The target is an excisionase family DNA-binding protein from Corynebacterium.

Target sequence: MRYSQDCQFRKKGFSNMAPSKAAYTIREAASLMGVSNSTMYAAAREGSLPFPVLKVNSRYIVPAKPFLATLGIESDNPKEVA

Starting antibody Fv, each chain numbered sequentially: VH: QVQLQESGPGLVKPSETLSLTCTVSGGSIIDDDYRWGWIRQPPGKGLEWIGSISGSGDTDYNPSLKSRVTISVDTSKNQFSLKMNSMTAADTAVYYCARHRGSSDDEEDPNTPKSPPYWGQGTLVTVSS VL: QSALTQPPSVSGAPGQRVAISCTGSSAIFIPGSKIHWYQQLPRTAPKLLIYGNNNRISGVPDRFSGSQSGTSASLVITGLQPEDEADYFCQSFDFNQAALVFGTGTKVTVL

Here is the predicted structure of the unmutated complex.
């Protein structure tokens, strides 16, 4: 009986959502925050998101580390915890 | 230096449409880093955001006003405009155009703005019967 | 109606400290929320004073400071000067309305 690595992430709440991701989309960030996609895009356009975003040609990229820090979610990366 | 100047009629009759234009100088309205907005202030009262537009024409509106507001851009004249239908005495206000700060792309210093907002001097619009 | 509430007025003598509160709903004060402050001198357009809670715009004296905690933000003016007599507005974003919102405004009177 062997558990996947997803079982370990289950114990840490939001730290398991994207353990290897460097960035999120606005839709992914909206889902994690419980805010509608349309509201998140409006906030992004108005420069009103509480976390940094990159705008590349009309697309938004949400850097994962500062986004998770804003939500109070610490990284579950063992190398960073040491 | 970016400068914004409102123009349009100072007097509007009840039920008619307000039409204001903001002329941008010292910068380009098609710069996708910025949004161009309208804000109003009834005499002796606070500020109300009306809406904003990008240089490519994407709009956001205050939901309380959305049904009667249209914001548009004219890139050939470096201008953006406000139309507000069905004006009433409650719409009497100073109307400002402004450039809003856009999203930050500075991952190392997320609180640093790309540019501070610029406001026009405002134009008083009176709705009188 | 404004979703950000401020006291209608505060006053102080030159050299004193005044504080202006700005309170709102959890739809505005989400984790990491950014509160901006504007100064409006009589018969002029508002000017951005502090952005992102506590960052002063270039040229703003360090006697102006901002902070934010929970569902409240504060603008503090220490060493109050006669030229600080103005209206002050907080500004943020309402995540229910998907709209920029301004506070109700506070008149600062220098005695």
């Amino acid at each position: 009986m062997r558990y996947s690595q997803d079982c370990q992430f289950r114990k840490k709440g939001f730290s398991n959502m994207a353990p290897s991701k460097a960035a999120y989309t606005i839709r992914e960030a909206a889902s994690l925050m419980g805010v509608s996609n349309s509201t998140m895009y409006a906030a992004a356009r108005e420069g009103s998101l509480p976390f940094p975003v990159l705008k590349v040609n009309s697309r938004y990229i949400v850097p994962a580390k500062p986004f998770l820090a804003t939500l109070g979610i610490e990284s579950d990366n063992p190398k960073e915890v040491a | 230096q970016v400068q914004l100047q409102e123009s349009g009629p100072g007097l509007v009759k009840p039920s008619e449409t307000l039409s204001l234009t903001c002329t941008v100088s010292g910068g380009s309205i098609i710069d996708d880093d910025y949004r161009w907005g309208w804000i109003r202030q009834p005499p002796g009262k606070g500020l109300e955001w009306i809406g904003s537009i990008s240089g490519s024409g994407d709009t956001d509106y205050n939901p309380s006003l959305k049904s009667r507001v249209t914001i548009s851009v004219d890139t050939s004249k470096n201008q953006f405009s406000l139309k507000m239908n069905s004006m009433t005495a409650a719409d009497t206000a100073v109307y400002y155009c402004a450039r809003h700060r856009g999203s930050s792309d500075d991952e190392e210093d997320p609180n640093t703005p790309k540019s501070p907002p610029y406001w026009g001097q405002g134009t008083l619009v009176t709705v009188s019967s | 109606q404004s979703a950000l509430t401020q006291p209608p007025s505060v006053s102080g003598a030159p050299g004193q400290r005044v504080a202006i509160s700005c309170t709102g709903s959890s739809a505005i004060f989400i984790p990491g929320s950014k509160i901006h402050w504007y100064q409006q001198l009589p018969r002029t357009a508002p000017k951005l004073l502090i952005y992102g809670n506590n960052n002063r715009i270039s040229g703003v004296p360090d006697r102006f400071s901002g902070s934010q905690s929970g569902t409240s933000a504060s603008l503090v003016i220490t060493g109050l000067q006669p030229e600080d007599e103005a209206d002050y507005f907080c500004q943020s974003f309402d995540f229910n309305q998907a709209a920029l919102v301004f506070g109700t405004g506070t008149k600062v009177t220098v005695l």

All structures and statements about binding here come from computation, and none from experiment.

## Trial 1

The changes are heavy-chain S104G/light-chain N96G. Ser104, in CDR-H3, grazes target Val53 and Leu54, while Asn96, in CDR-L3, has no steady contact.

By the model, the variant is more likely to bind, and it becomes the running best. Gly104 also brushes target Lys55, Gly96 stays out of contact, and heavy-chain Ser103 now packs against target Ala44. Glycine may help the loops settle, though neither change can be credited alone.

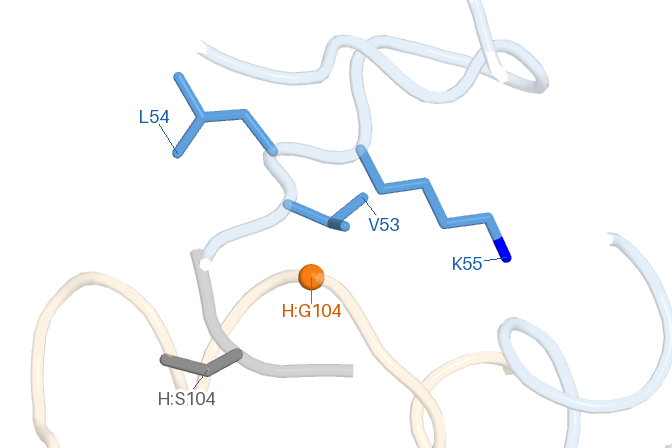
Heavy-chain S104G near target Val53, Leu54 and Lys55, with the old side chain gray, the new one orange and target residues blue. These views use one predicted model apiece and draw its polar contacts as dashes; only those that persist from model to model count as bonds in the text.

## Trial 2

Heavy-chain S103Y replaces a serine that rests against target Ala44 and Val53 and hydrogen-bonds to the Ala44 backbone through both its backbone and its side chain.

The model rates this less likely to bind than the running best. Tyr103 makes backbone hydrogen bonds with target Ala44 and Gly47, but packs against Lys55 and Tyr60 instead. The ring is probably too large for the serine's niche.

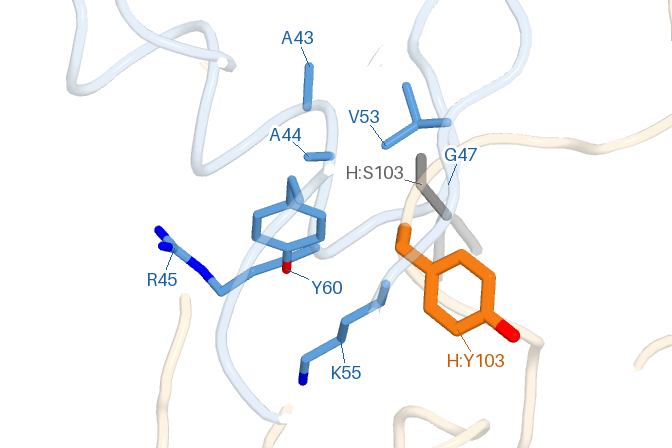
Heavy-chain S103Y with target Ala44, Gly47, Val53, Lys55 and Tyr60.

## Trial 3

Light-chain F93G removes a CDR-L3 ring that lies against target Ala42, Ala43, Glu46 and Ser48.

Binding becomes far less likely, by the model, and no reliable complex emerges. Small helical residues leave a surface that a flat ring can cover, and glycine presumably leaves it bare.

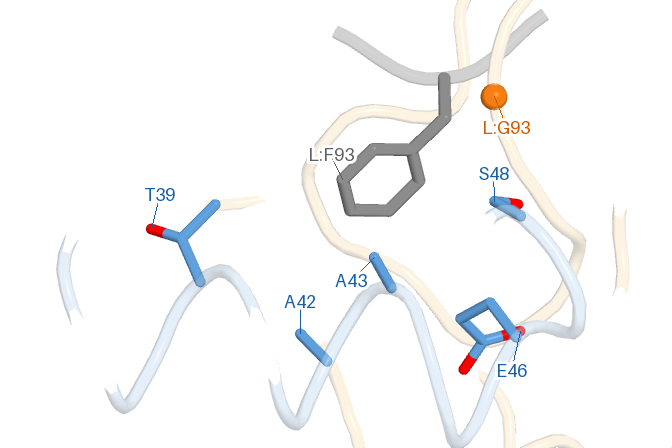
Light-chain F93G overlaid on the earlier pose, with target Ala42, Ala43, Glu46 and Ser48.

## Trial 4

Heavy-chain G104P alters the glycine that skims target Val53, Leu54 and Lys55.

The model finds this far less likely to bind. Pro104 makes little contact, and neighboring Ser103 loses its packing and its backbone-to-backbone hydrogen bond with target Ala44. Proline's restricted backbone may distort the loop.

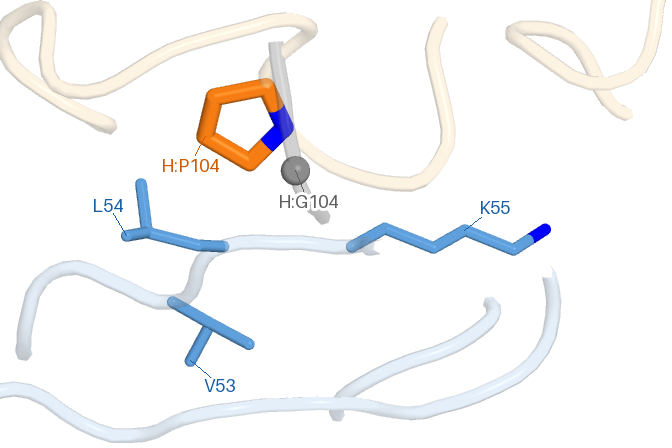
Heavy-chain G104P beside target Val53, Leu54 and Lys55.

## Trial 5

Heavy-chain G104D puts a negative charge where glycine lightly meets target Val53, Leu54 and Lys55.

This variant is far less likely to bind, by the model, which cannot place it with confidence. Target Lys55 might seem a natural partner, but room or backbone freedom may matter more here than charge.

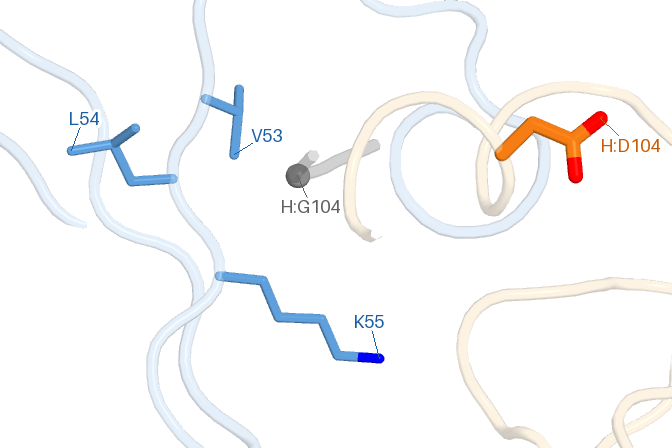
Heavy-chain G104D overlaid on the earlier pose, with target Val53, Leu54 and Lys55.

## Trial 6

Heavy-chain G104N gives the same glycine, beside target Val53 to Lys55, a neutral amide.

Again the model makes binding far less likely. Asn104 only grazes those residues, and Ser103 loses the same Ala44 contacts as with proline. Three different replacements now suggest that glycine lets its neighbor sit closely on the target.

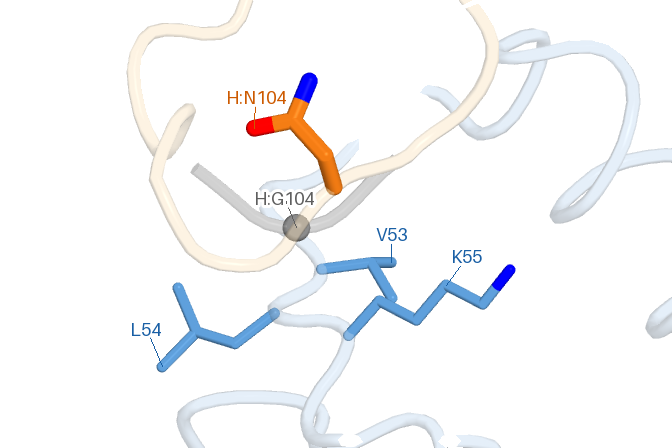
Heavy-chain G104N next to target Val53, Leu54 and Lys55.

## Trial 7

The changes are heavy-chain H100D/light-chain I30F. His100, in CDR-H3, hydrogen-bonds to and packs against target Glu46, and Ile30, in CDR-L1, rests on target Pro50.

By the model, the pair is far less likely to bind, with no dependable pose. Aspartate may repel Glu46 and phenylalanine may crowd Pro50, but their effects cannot be separated.

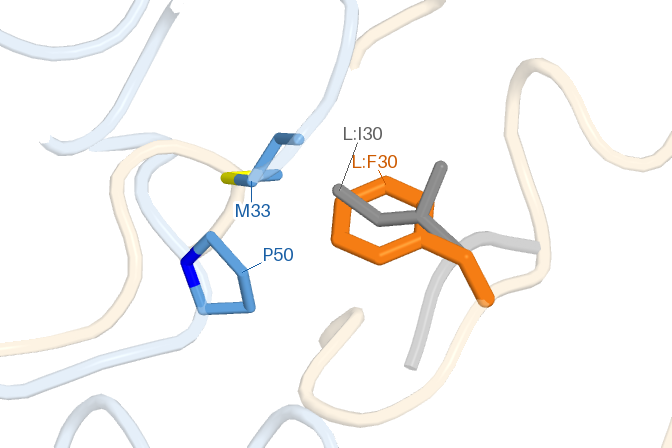
Light-chain I30F overlaid on the earlier pose, with target Met33 and Pro50.

## Trial 8

Heavy-chain R35L/D60E changes two charged residues. Arg35, in CDR-H1, packs against target Arg45 and Glu46 and forms a salt bridge with the latter. Asp60, in CDR-H2, forms one with Arg45 and also touches Glu46.

The model judges binding far less likely and settles on no clear arrangement. Leucine cannot pair with Glu46, and the longer glutamate may fit poorly. Either could be responsible.

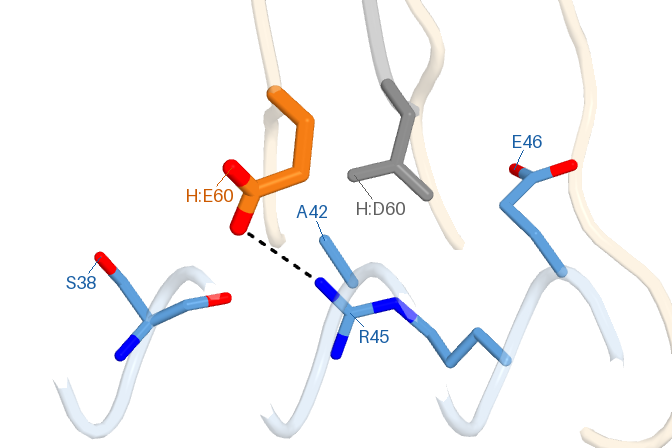
Heavy-chain D60E with target Ala42, Arg45 and Glu46.

## Trial 9

Light-chain P31G replaces a CDR-L1 proline in faint contact with target Pro50, Thr70 and Leu71.

The variant is far less likely to bind, by the model, and its placement is uncertain. Such slight contacts do not explain this. Proline may instead brace the loop that presents light-chain Ile30.

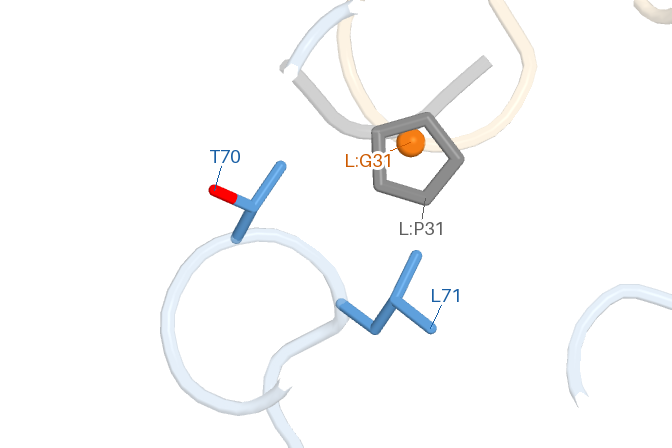
Light-chain P31G overlaid on the earlier pose, with target Thr70 and Leu71.

## Trial 10

The changes are heavy-chain S52N/light-chain G32S. Ser52, in CDR-H2, hydrogen-bonds to target Glu46, while Gly32, in CDR-L1, skims target Pro50 and Thr70.

The model puts this far lower in likelihood of binding and yields no trustworthy complex. Asparagine may be too long to keep the hydrogen bond, or serine may disturb CDR-L1.

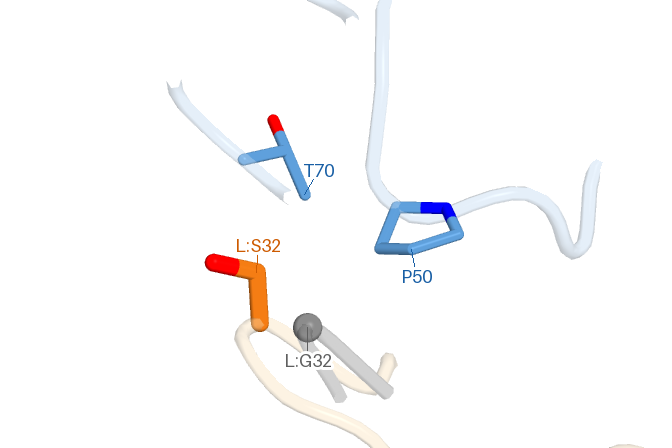
Light-chain G32S near target Pro50 and Thr70.

## Trial 11

Light-chain A98M lengthens a CDR-L3 side chain that sits against target Thr39.

By the model, binding is far less likely, and no convincing pose is found. Alanine already reaches the target helix, so methionine probably lacks room.

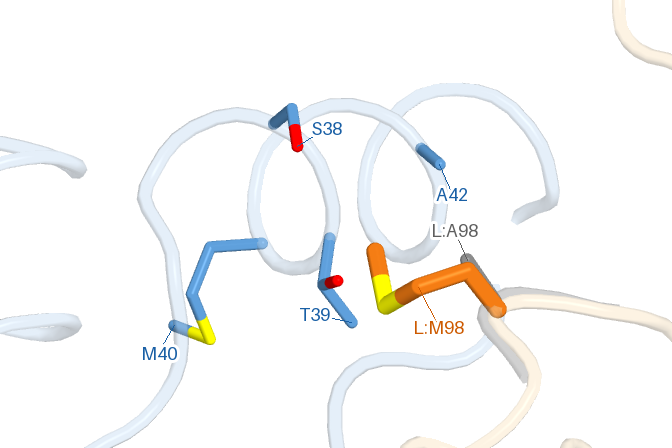
Light-chain A98M overlaid on the earlier pose, with target Ser38, Thr39, Met40 and Ala42.

## Trial 12

Heavy-chain D60E/R101K preserves both charges. Asp60 pairs with target Arg45 and lies against Glu46, while Arg101, in CDR-H3, brushes target Glu46 and Gly47.

The model rates the variant far less likely to bind and cannot position it reliably. Side-chain shape seems to matter as well as charge. Both variants carrying D60E fare badly, but it is never tested alone.

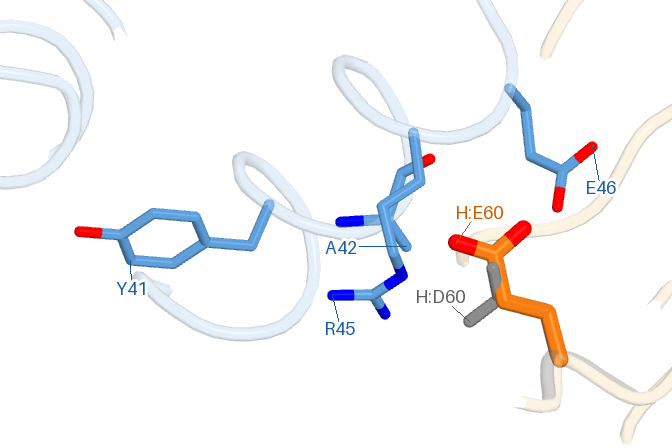
Heavy-chain D60E overlaid on the earlier pose, with target Tyr41, Arg45 and Glu46.

## Trial 13

The changes are heavy-chain S103A/light-chain L100I. Ser103 hydrogen-bonds to target Ala44 and packs against it and Val53. Leu100, in CDR-L3, grazes target Glu46 and Ser48.

This is about as likely to bind, by the model, and the running best stays. Ala103 keeps the backbone hydrogen bond and the packing, adding target Tyr60, while Ile100 only brushes Glu46. Unless the changes offset each other, small size appears more important at heavy-chain 103 than the hydroxyl.

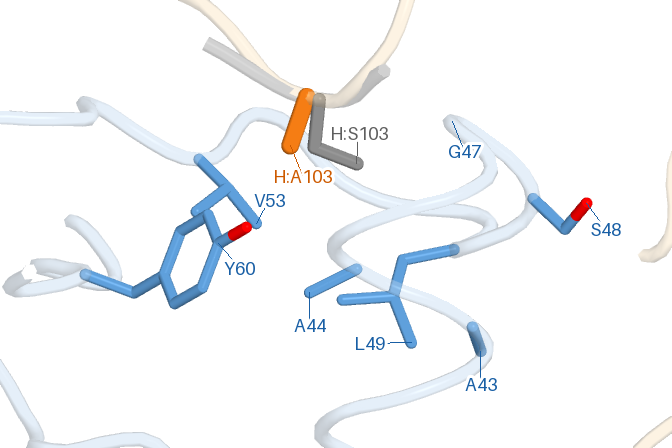
Heavy-chain S103A with target Ala44, Val53 and Tyr60.

## Trial 14

Light-chain L100K puts a positive charge in place of the leucine at the edge of target Glu46 and Ser48.

The model finds it more likely to bind, making it the running best. Lys100 packs against Glu46 and forms a salt bridge with it. On the heavy chain, Trp49 now meets Glu46, Asp58 pairs with target Arg45, and Ser103 reaches target Leu49, while Asp60 and Lys114 stop packing on Glu46 and Gly47, respectively. The gain probably comes from giving the carboxylate a partner that neither leucine nor isoleucine provides.

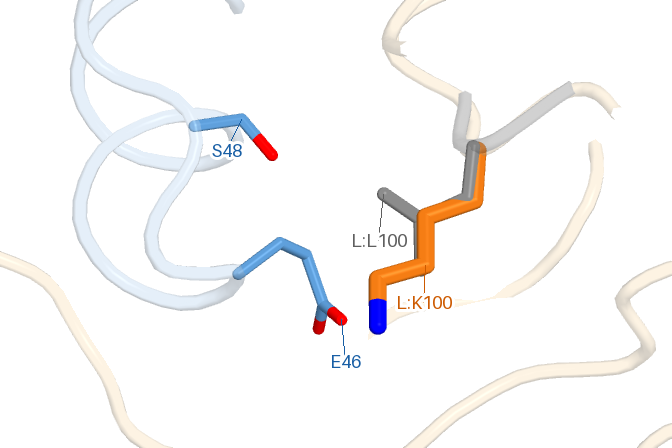
Light-chain L100K beside target Glu46 and Ser48.

## Trial 15

Heavy-chain G102R/G104T replaces the glycines flanking Ser103. Gly102 skims target Ala44, Arg45 and Gly47, and Gly104 skims Val53 to Lys55.

Binding is far less likely, by the model. Arg102 packs against target Arg45 and Lys55, close to the lysine's positive charge, and Thr104 meets target Gly47. Ser103 loses its backbone-to-backbone bond with Ala44 and its packing on Ala44 and Leu49. This resembles earlier replacements of Gly104, though charge repulsion may contribute.

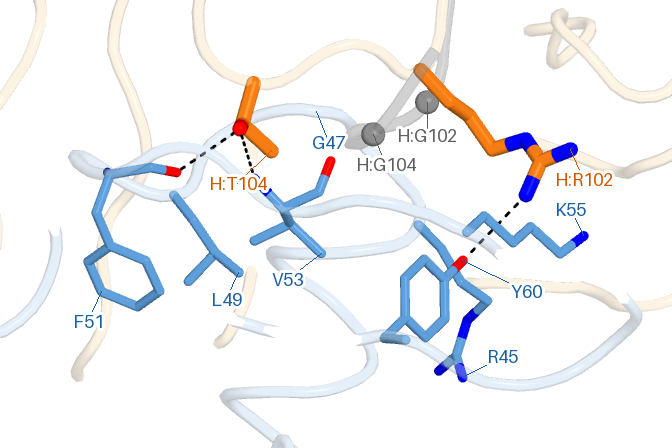
Heavy-chain G102R/G104T with target Arg45, Gly47, Val53 and Lys55.

## Trial 16

Light-chain F93Y adds a hydroxyl to the ring covering target Ala42, Ala43, Glu46 and Ser48.

By the model, this is less likely to bind than the running best. Tyr93 keeps the other contacts but loses Ala42, and light-chain Phe95 shifts from target Pro50 to Leu49. The hydroxyl probably nudges the ring out of a close fit.

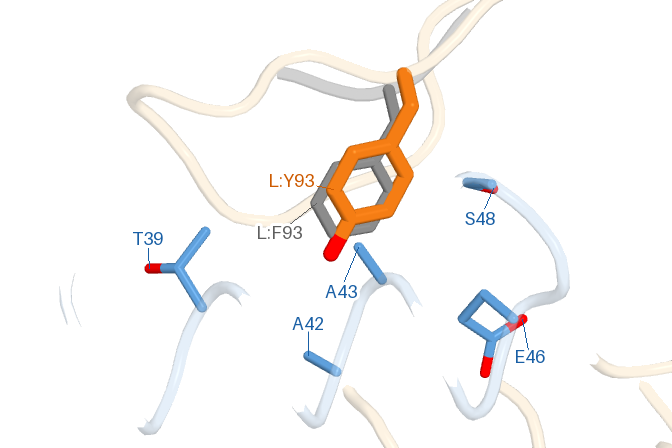
Light-chain F93Y with target Ala42, Ala43, Glu46 and Ser48.

## What the predictions favor

The overall best comes from trial 14 and carries heavy-chain S104G with light-chain N96G/L100K. By the model, it is far more likely to bind than the starting design, and its interface is confidently predicted.

Final sequence: VH: QVQLQESGPGLVKPSETLSLTCTVSGGSIIDDDYRWGWIRQPPGKGLEWIGSISGSGDTDYNPSLKSRVTISVDTSKNQFSLKMNSMTAADTAVYYCARHRGSGDDEEDPNTPKSPPYWGQGTLVTVSS VL: QSALTQPPSVSGAPGQRVAISCTGSSAIFIPGSKIHWYQQLPRTAPKLLIYGNNNRISGVPDRFSGSQSGTSASLVITGLQPEDEADYFCQSFDFGQAAKVFGTGTKVTVL

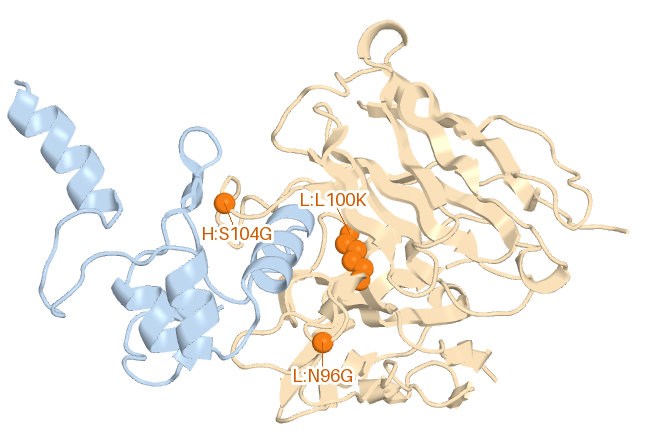
The whole final complex, with the target pale blue, the binder pale orange and side chains that differ from the start as orange spheres.

The predictions favor surrounding target Glu46 with positive charges and hydrogen-bond donors: heavy-chain Arg35, Ser52 and His100, plus light-chain Lys100. Target Arg45 takes acidic partners, here heavy-chain Asp58 and Asp60.

Nonpolar light-chain residues cover the adjoining surface. Phe93 lies over target Ala42 and Ala43, Phe95 over Thr39, Ala43 and Pro50, Ile30 on Pro50, and the small Ala98 on Thr39. In CDR-H3, the predictions favor serine or alanine at 103, making a backbone hydrogen bond to target Ala44, followed by glycine at 104.

The predictions argue against bulk at heavy-chain 103 or light-chain 98, replacing heavy-chain Gly104 or light-chain Pro31, and removing or hydroxylating the light-chain Phe93 ring. Changing the existing heavy-chain partners of target Arg45 and Glu46 also looks risky, though that evidence comes only from paired changes.